The target was a SET domain-containing protein from Bacteroidota, possibly a single domain of it.

Target sequence: MDSEHLYVGESTIPNIGMGLFTKEDIKKGTLIIEYVGEITKWEAVRYDPSNAYLYYVNDDYVINAKDRPEVIARYANDAYGLTKINGLHNNSRFVNVNGRIFIKSTRNIRAGSEILVNYGKGYWETVRENVKHETANRRREE

Starting minibinder sequence: MSFEKLGQPEPELLRMIHEHTNQLKVDVEEYGDKSPEFAEKANQAIALYALISSMPNEEYKANPEELIFQALVLIVEAEDLLEEIKAQ

All structures and binding outcomes described here were computed predictions, not experimental measurements.

## Mutant 1: L6F

Per the model, L6F probably did not alter affinity, and the starting design remained the parent, the best design so far. Binder L6, in helix 1, had no steady target contact. In a shifted pose, F6 lay against target V131 and E134 and made a backbone hydrogen bond to N130. Binder F69 lost target V131, so the new contacts may have been an exchange rather than an addition.

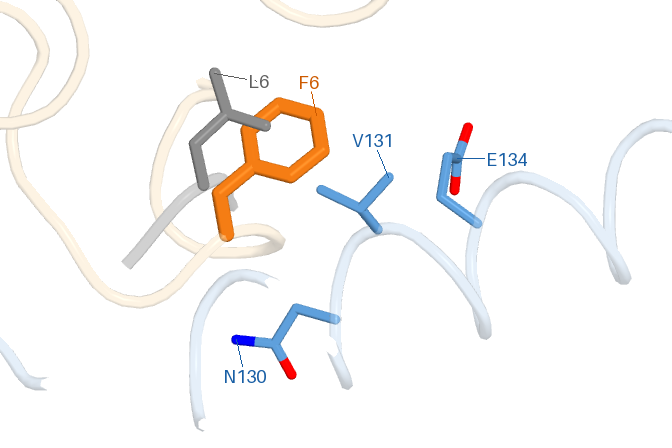
L6F beside target N130, V131 and E134, with the old side chain gray, the new one orange and target residues blue. Only one of the repeated predictions is pictured each time, with dashes for its possible hydrogen bonds; the text goes by what most predictions agree on, which may be fewer bonds.

## Mutant 2: K5H, I52Y, L72F

In a word, the prediction for K5H, I52Y and L72F together was worse, and the parent was retained. The mutant could not be placed on the target with confidence. Binder K5 and I52 had only grazed the target, whereas L72, in helix 4, had rested against target W124, V127 and V131. A bulkier ring may have crowded this hydrophobic patch, although L72F was not tested alone.

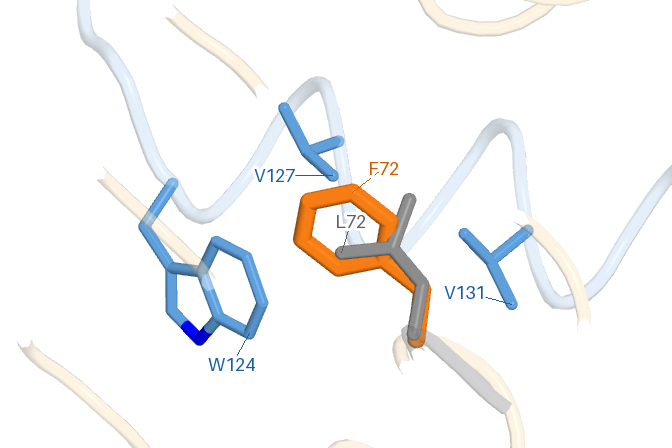
L72F with target W124, V127 and V131, the mutant laid onto the parent's pose.

## Mutant 3: Q8Y, E19Q, Q23M

From the model's output, Q8Y, E19Q and Q23M together likely enhanced binding, and this mutant became the parent. All three positions had made little or no contact. In a shifted pose, binder loop residue Y8 lay across target G122, T126 and V127 and hydrogen-bonded to the Y123 backbone. In binder helix 2, Q19 hydrogen-bonded to target D78 and touched Y80, while M23 covered target G81. Added buried surface and the removal of a negative charge near target D78 were both plausible, inseparable contributions.

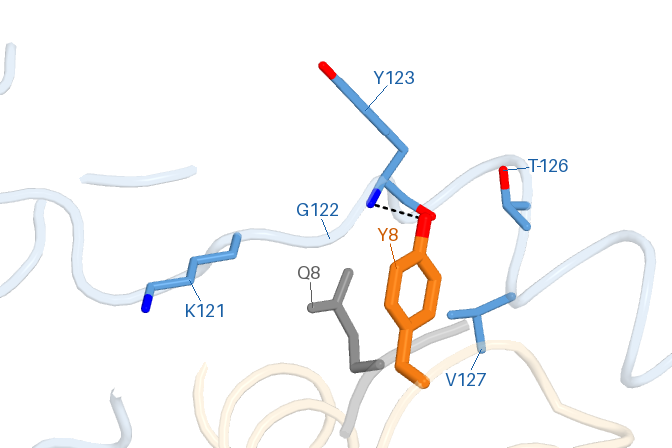
Q8Y with target K121, G122, Y123, T126 and V127.

## Mutant 4: P11L, Y60R, E66D

The predicted outcome for P11L, Y60R and E66D, relative to the parent, was a loss, and they were discarded. Binder P11, in helix 2, had contacted target W42 and Y56, but L11 met A52 instead. In binder helix 4, R60 gave up the tyrosine's contacts with target Y47 and P49, and the shorter D66 no longer formed a salt bridge with target R138. Lost contact with the target's aromatic rings may have been costly, but no mutation was isolated.

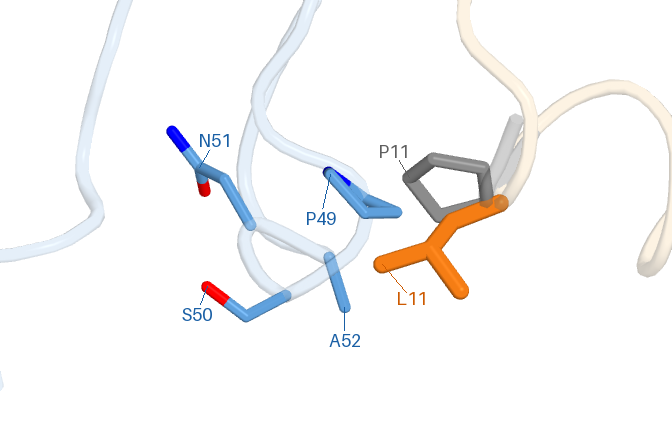
P11L with target P49, S50, N51 and A52, the parent laid onto the new pose.

## Mutant 5: F69L

According to the model, F69L probably left affinity unchanged, and the parent stood. In binder helix 4, leucine kept the phenylalanine's contacts with target E134 and R138 but did not reach V131. A smaller hydrophobic group apparently sufficed against these long, charged side chains.

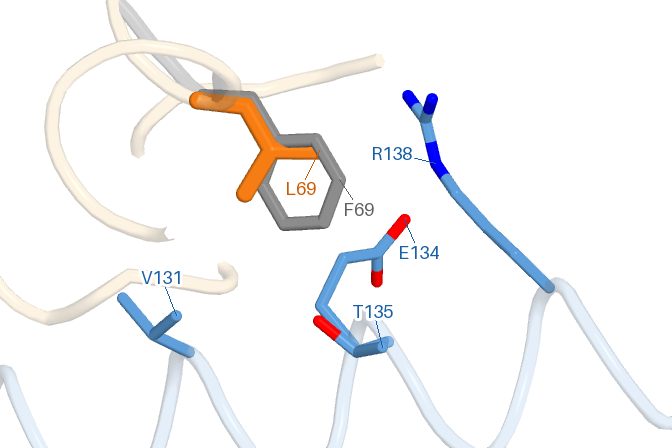
F69L with target V131, E134, T135 and R138.

## Mutant 6: L6Q, Q19R

One word summed up the prediction for L6Q with Q19R: neutral. Neither was kept. Binder Q6 still hydrogen-bonded to target N130 but lost the leucine's contact with V131. Binder R19 formed a salt bridge with target D78 and a hydrogen bond to the Y80 backbone. The charge pairing suited the site but may have added little over glutamine's hydrogen bond, or been offset by L6Q.

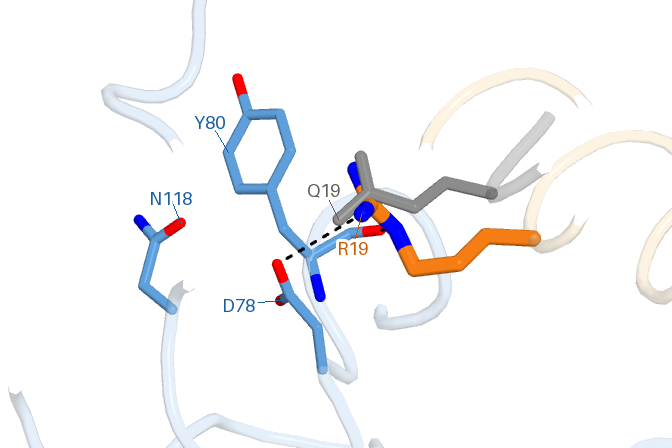
Q19R with target D78, Y80 and N118.

## Mutant 7: P11G, Q19E

The model indicated that P11G with Q19E likely diminished binding, and the parent was kept. The pose shifted. Lacking a side chain, binder G11 only brushed target W42 and left Y56, while binder E19 lost the glutamine's contacts with target D78 and Y80. Either the lost nonpolar surface or an acid near target D78 could have accounted for the decline.

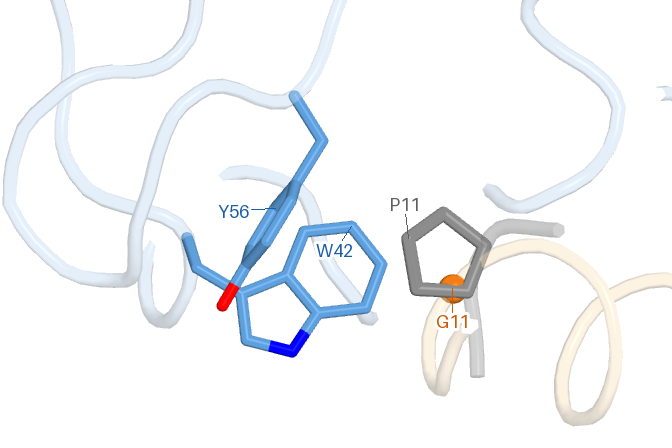
P11G with target W42 and Y56.

## Mutant 8: K5R

Against the parent, the predicted result of K5R was a wash, and it was not adopted. Binder K5, in helix 1, had scarcely reached target N130 and E134, whereas R5 formed a salt bridge with E134. Such peripheral ion pairs compete with water, which may explain the lack of benefit.

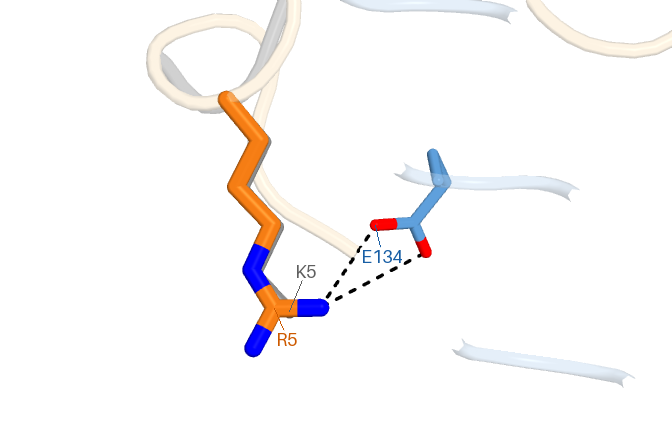
K5R with target E134.

## Mutant 9: P11Y, H18P

Per the model, P11Y with H18P probably boosted affinity by a large margin, and this mutant became the parent. Binder Y11 met the same target residues as the proline, W42 and Y56, but offered a broader aromatic face. This was the more evident explanation, since binder position 18 made no steady contact before or after. However, a proline within helix 2 could have reshaped the binder, and the two mutations were not separated.

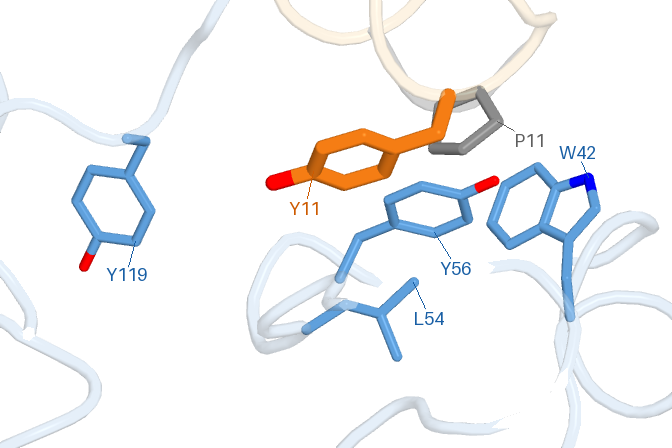
P11Y with target W42, L54, Y56 and Y119.

## Mutant 10: K25R

Reduced to a word, the prediction for K25R was neutral, and the parent was unchanged. Neither residue at this position in binder helix 2 contacted the target steadily, and the exchange preserved the charge.

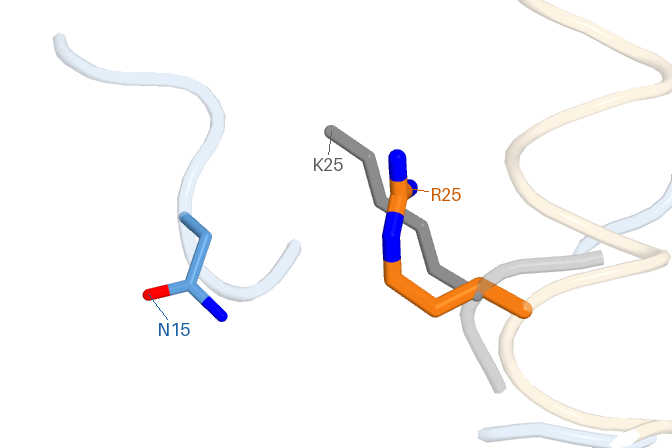
K25R with target N15.

## Mutant 11: E10W, H20Y

By the model's account, E10W with H20Y likely diminished binding greatly, and both were dropped. In binder helix 2, W10 touched target W42, R46 and P49 and hydrogen-bonded to the R46 backbone, but forfeited the glutamate's salt bridge with R46. Binder Y20 kept the histidine's contact with target W124 and lost Y80. The pose shifted, and binder Y8 and E12 lost hydrogen bonds to the target's K121–Y123 backbone, suggesting that one or both larger rings displaced the helix.

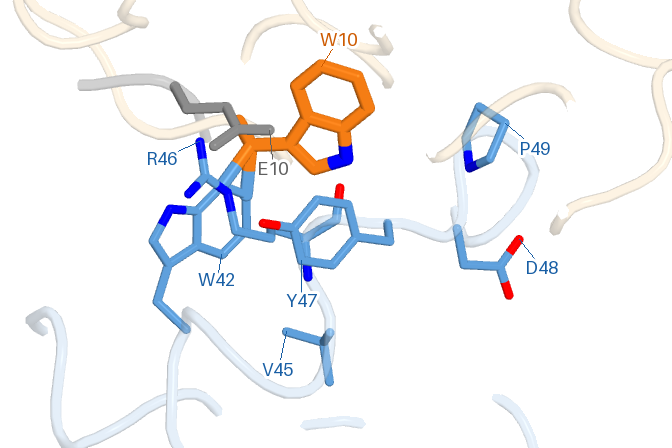
E10W with target W42, V45, R46, Y47, D48 and P49.

## Mutant 12: P64L

With the parent as the reference, the predicted outcome for P64L was a gain, and this mutant became the new parent. Binder P64, in helix 4, had only skimmed target R46 and Y47. Leucine settled against Y47, a target ring already contacted by binder N57, Y60 and K61. Its longer nonpolar side chain probably buried more of that ring, and removing proline may also have steadied the helix.

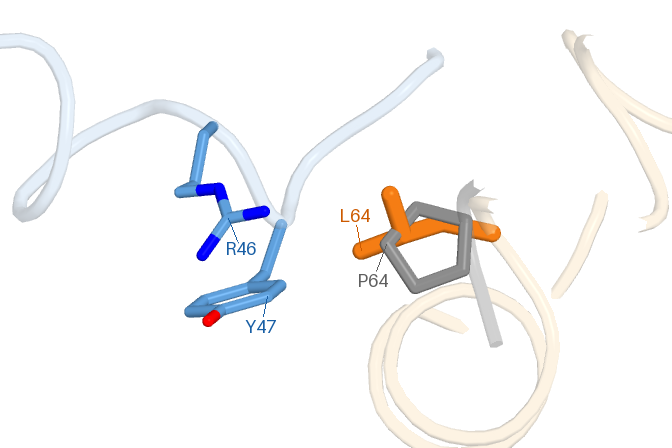
P64L with target R46 and Y47.

## Mutant 13: Q19T

In the model, Q19T probably made no difference to affinity, and glutamine was retained. Binder T19 touched target L82 in place of D78 and Y80. The hydrogen bond to target D78 therefore seemed dispensable, at least with another uncharged residue here.

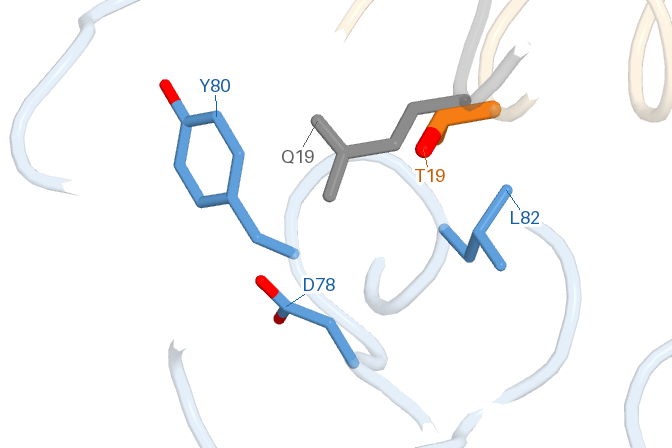
Q19T with target D78, Y80 and L82.

## Mutant 14: E66R

The one-word prediction for E66R was neutral, and the parent stayed. The charge reversal in binder helix 4 removed the salt bridge with target R138 and left R66 without a steady partner. That bridge apparently contributed little, making E66D an unlikely cause of the decline in mutant 4.

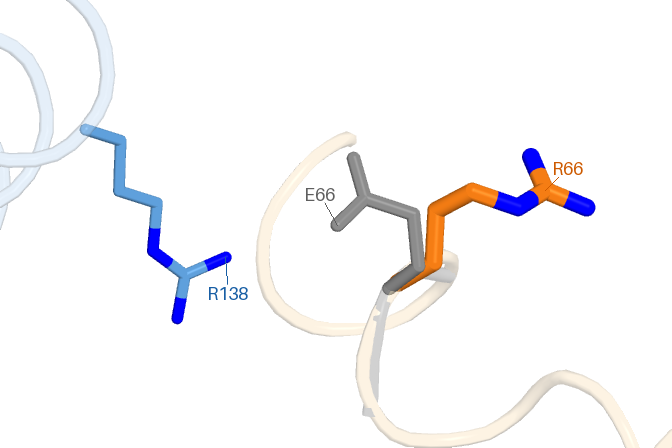
E66R with target R138.

## Mutant 15: N57L, K61A, F69Y

The model suggested that N57L, K61A and F69Y together likely weakened binding, and they were not carried forward. All lay in binder helix 4. Binder L57 and A61 still touched target Y47, although L57 lost the asparagine's contact with D48. Binder Y69 kept target E134 and R138 and added hydrogen bonds to T135. These contacts did not clearly explain the result.

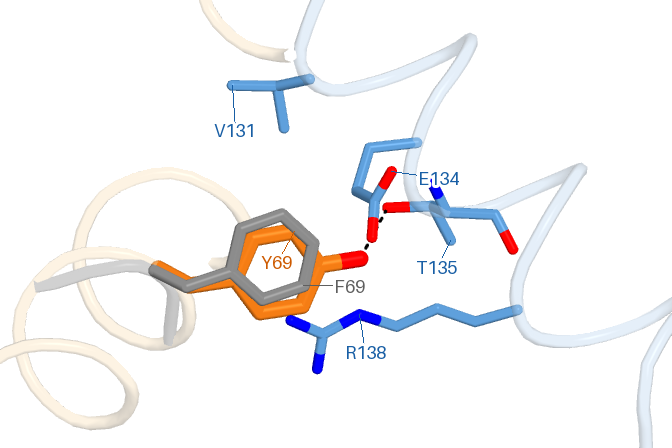
F69Y with target V131, E134, T135 and R138.

## Mutant 16: S53E

Compared with the parent, S53E was predicted to be a wash, and serine was kept. In binder helix 3, both side chains only grazed target P49 and S50, so the added charge presumably had little to act on.

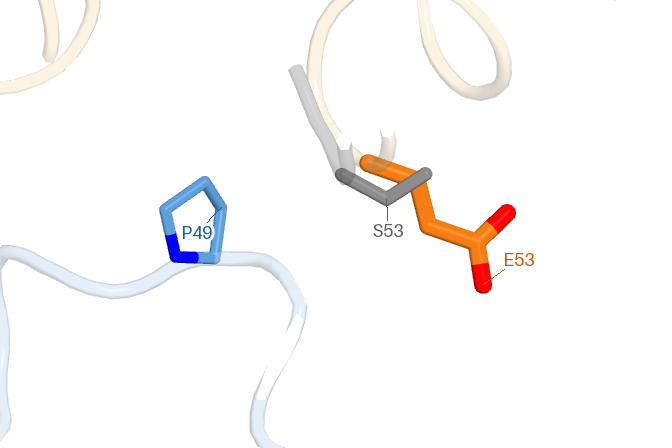
S53E with target P49.

## Mutant 17: Y8Q, Q19E

Per the model, Y8Q with Q19E probably lowered affinity sharply, and the parent was retained. Binder Q8 kept target G122 and V127 but lost T126 and Y123, including the backbone hydrogen bond. Binder E19 placed a negative charge beside target D78. Reverting both positions supported their joint importance in mutant 3, without showing which mattered more.

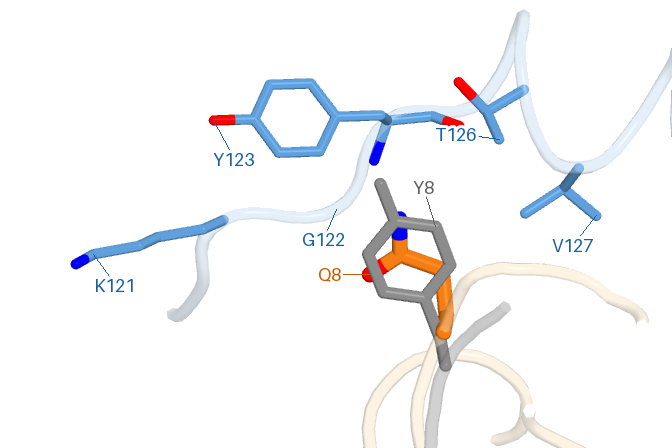
Y8Q with target K121, G122, Y123, T126 and V127.

## Final design

The best design overall was mutant 12, which carried Q8Y, P11Y, H18P, E19Q, Q23M and P64L. It was predicted to bind far better than the starting design, with a confidently modelled interface.

Final sequence: MSFEKLGYPEYELLRMIPQHTNMLKVDVEEYGDKSPEFAEKANQAIALYALISSMPNEEYKANLEELIFQALVLIVEAEDLLEEIKAQ

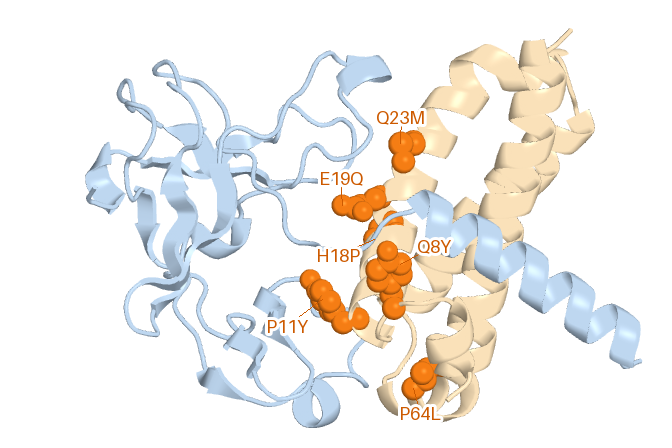
The final complex, with the target pale blue, the binder pale orange and side chains that differ from the start as orange spheres.

## Interface preferences

The predictions favored aromatic and hydrophobic cover over several target patches. Binder Y8 lay along target G122–V127, Y11 against target W42 and Y56, and M23 over target G81 and I85, while binder Y60 and L64 flanked target Y47. Of the mutations retained, only P64L was tested alone.

Target W124 and the adjoining helix were met by binder M16, H20, L72, I75 and V76, with binder E79 and D80 forming salt bridges to target R128 and, for D80, K132. Apart from H20 and L72, these positions were not varied. At binder position 19, near target D78, the predictions tolerated glutamine, threonine or arginine, whereas both mutants that restored glutamate fared worse.

The predictions also argued against glycine or leucine at binder position 11, loss of the tyrosines at 8 and 60, and larger rings at 10, 20 and 72, although each was tested alongside other mutations. Peripheral charge changes at binder positions 5, 53 and 66 brought no predicted benefit, even when a salt bridge formed.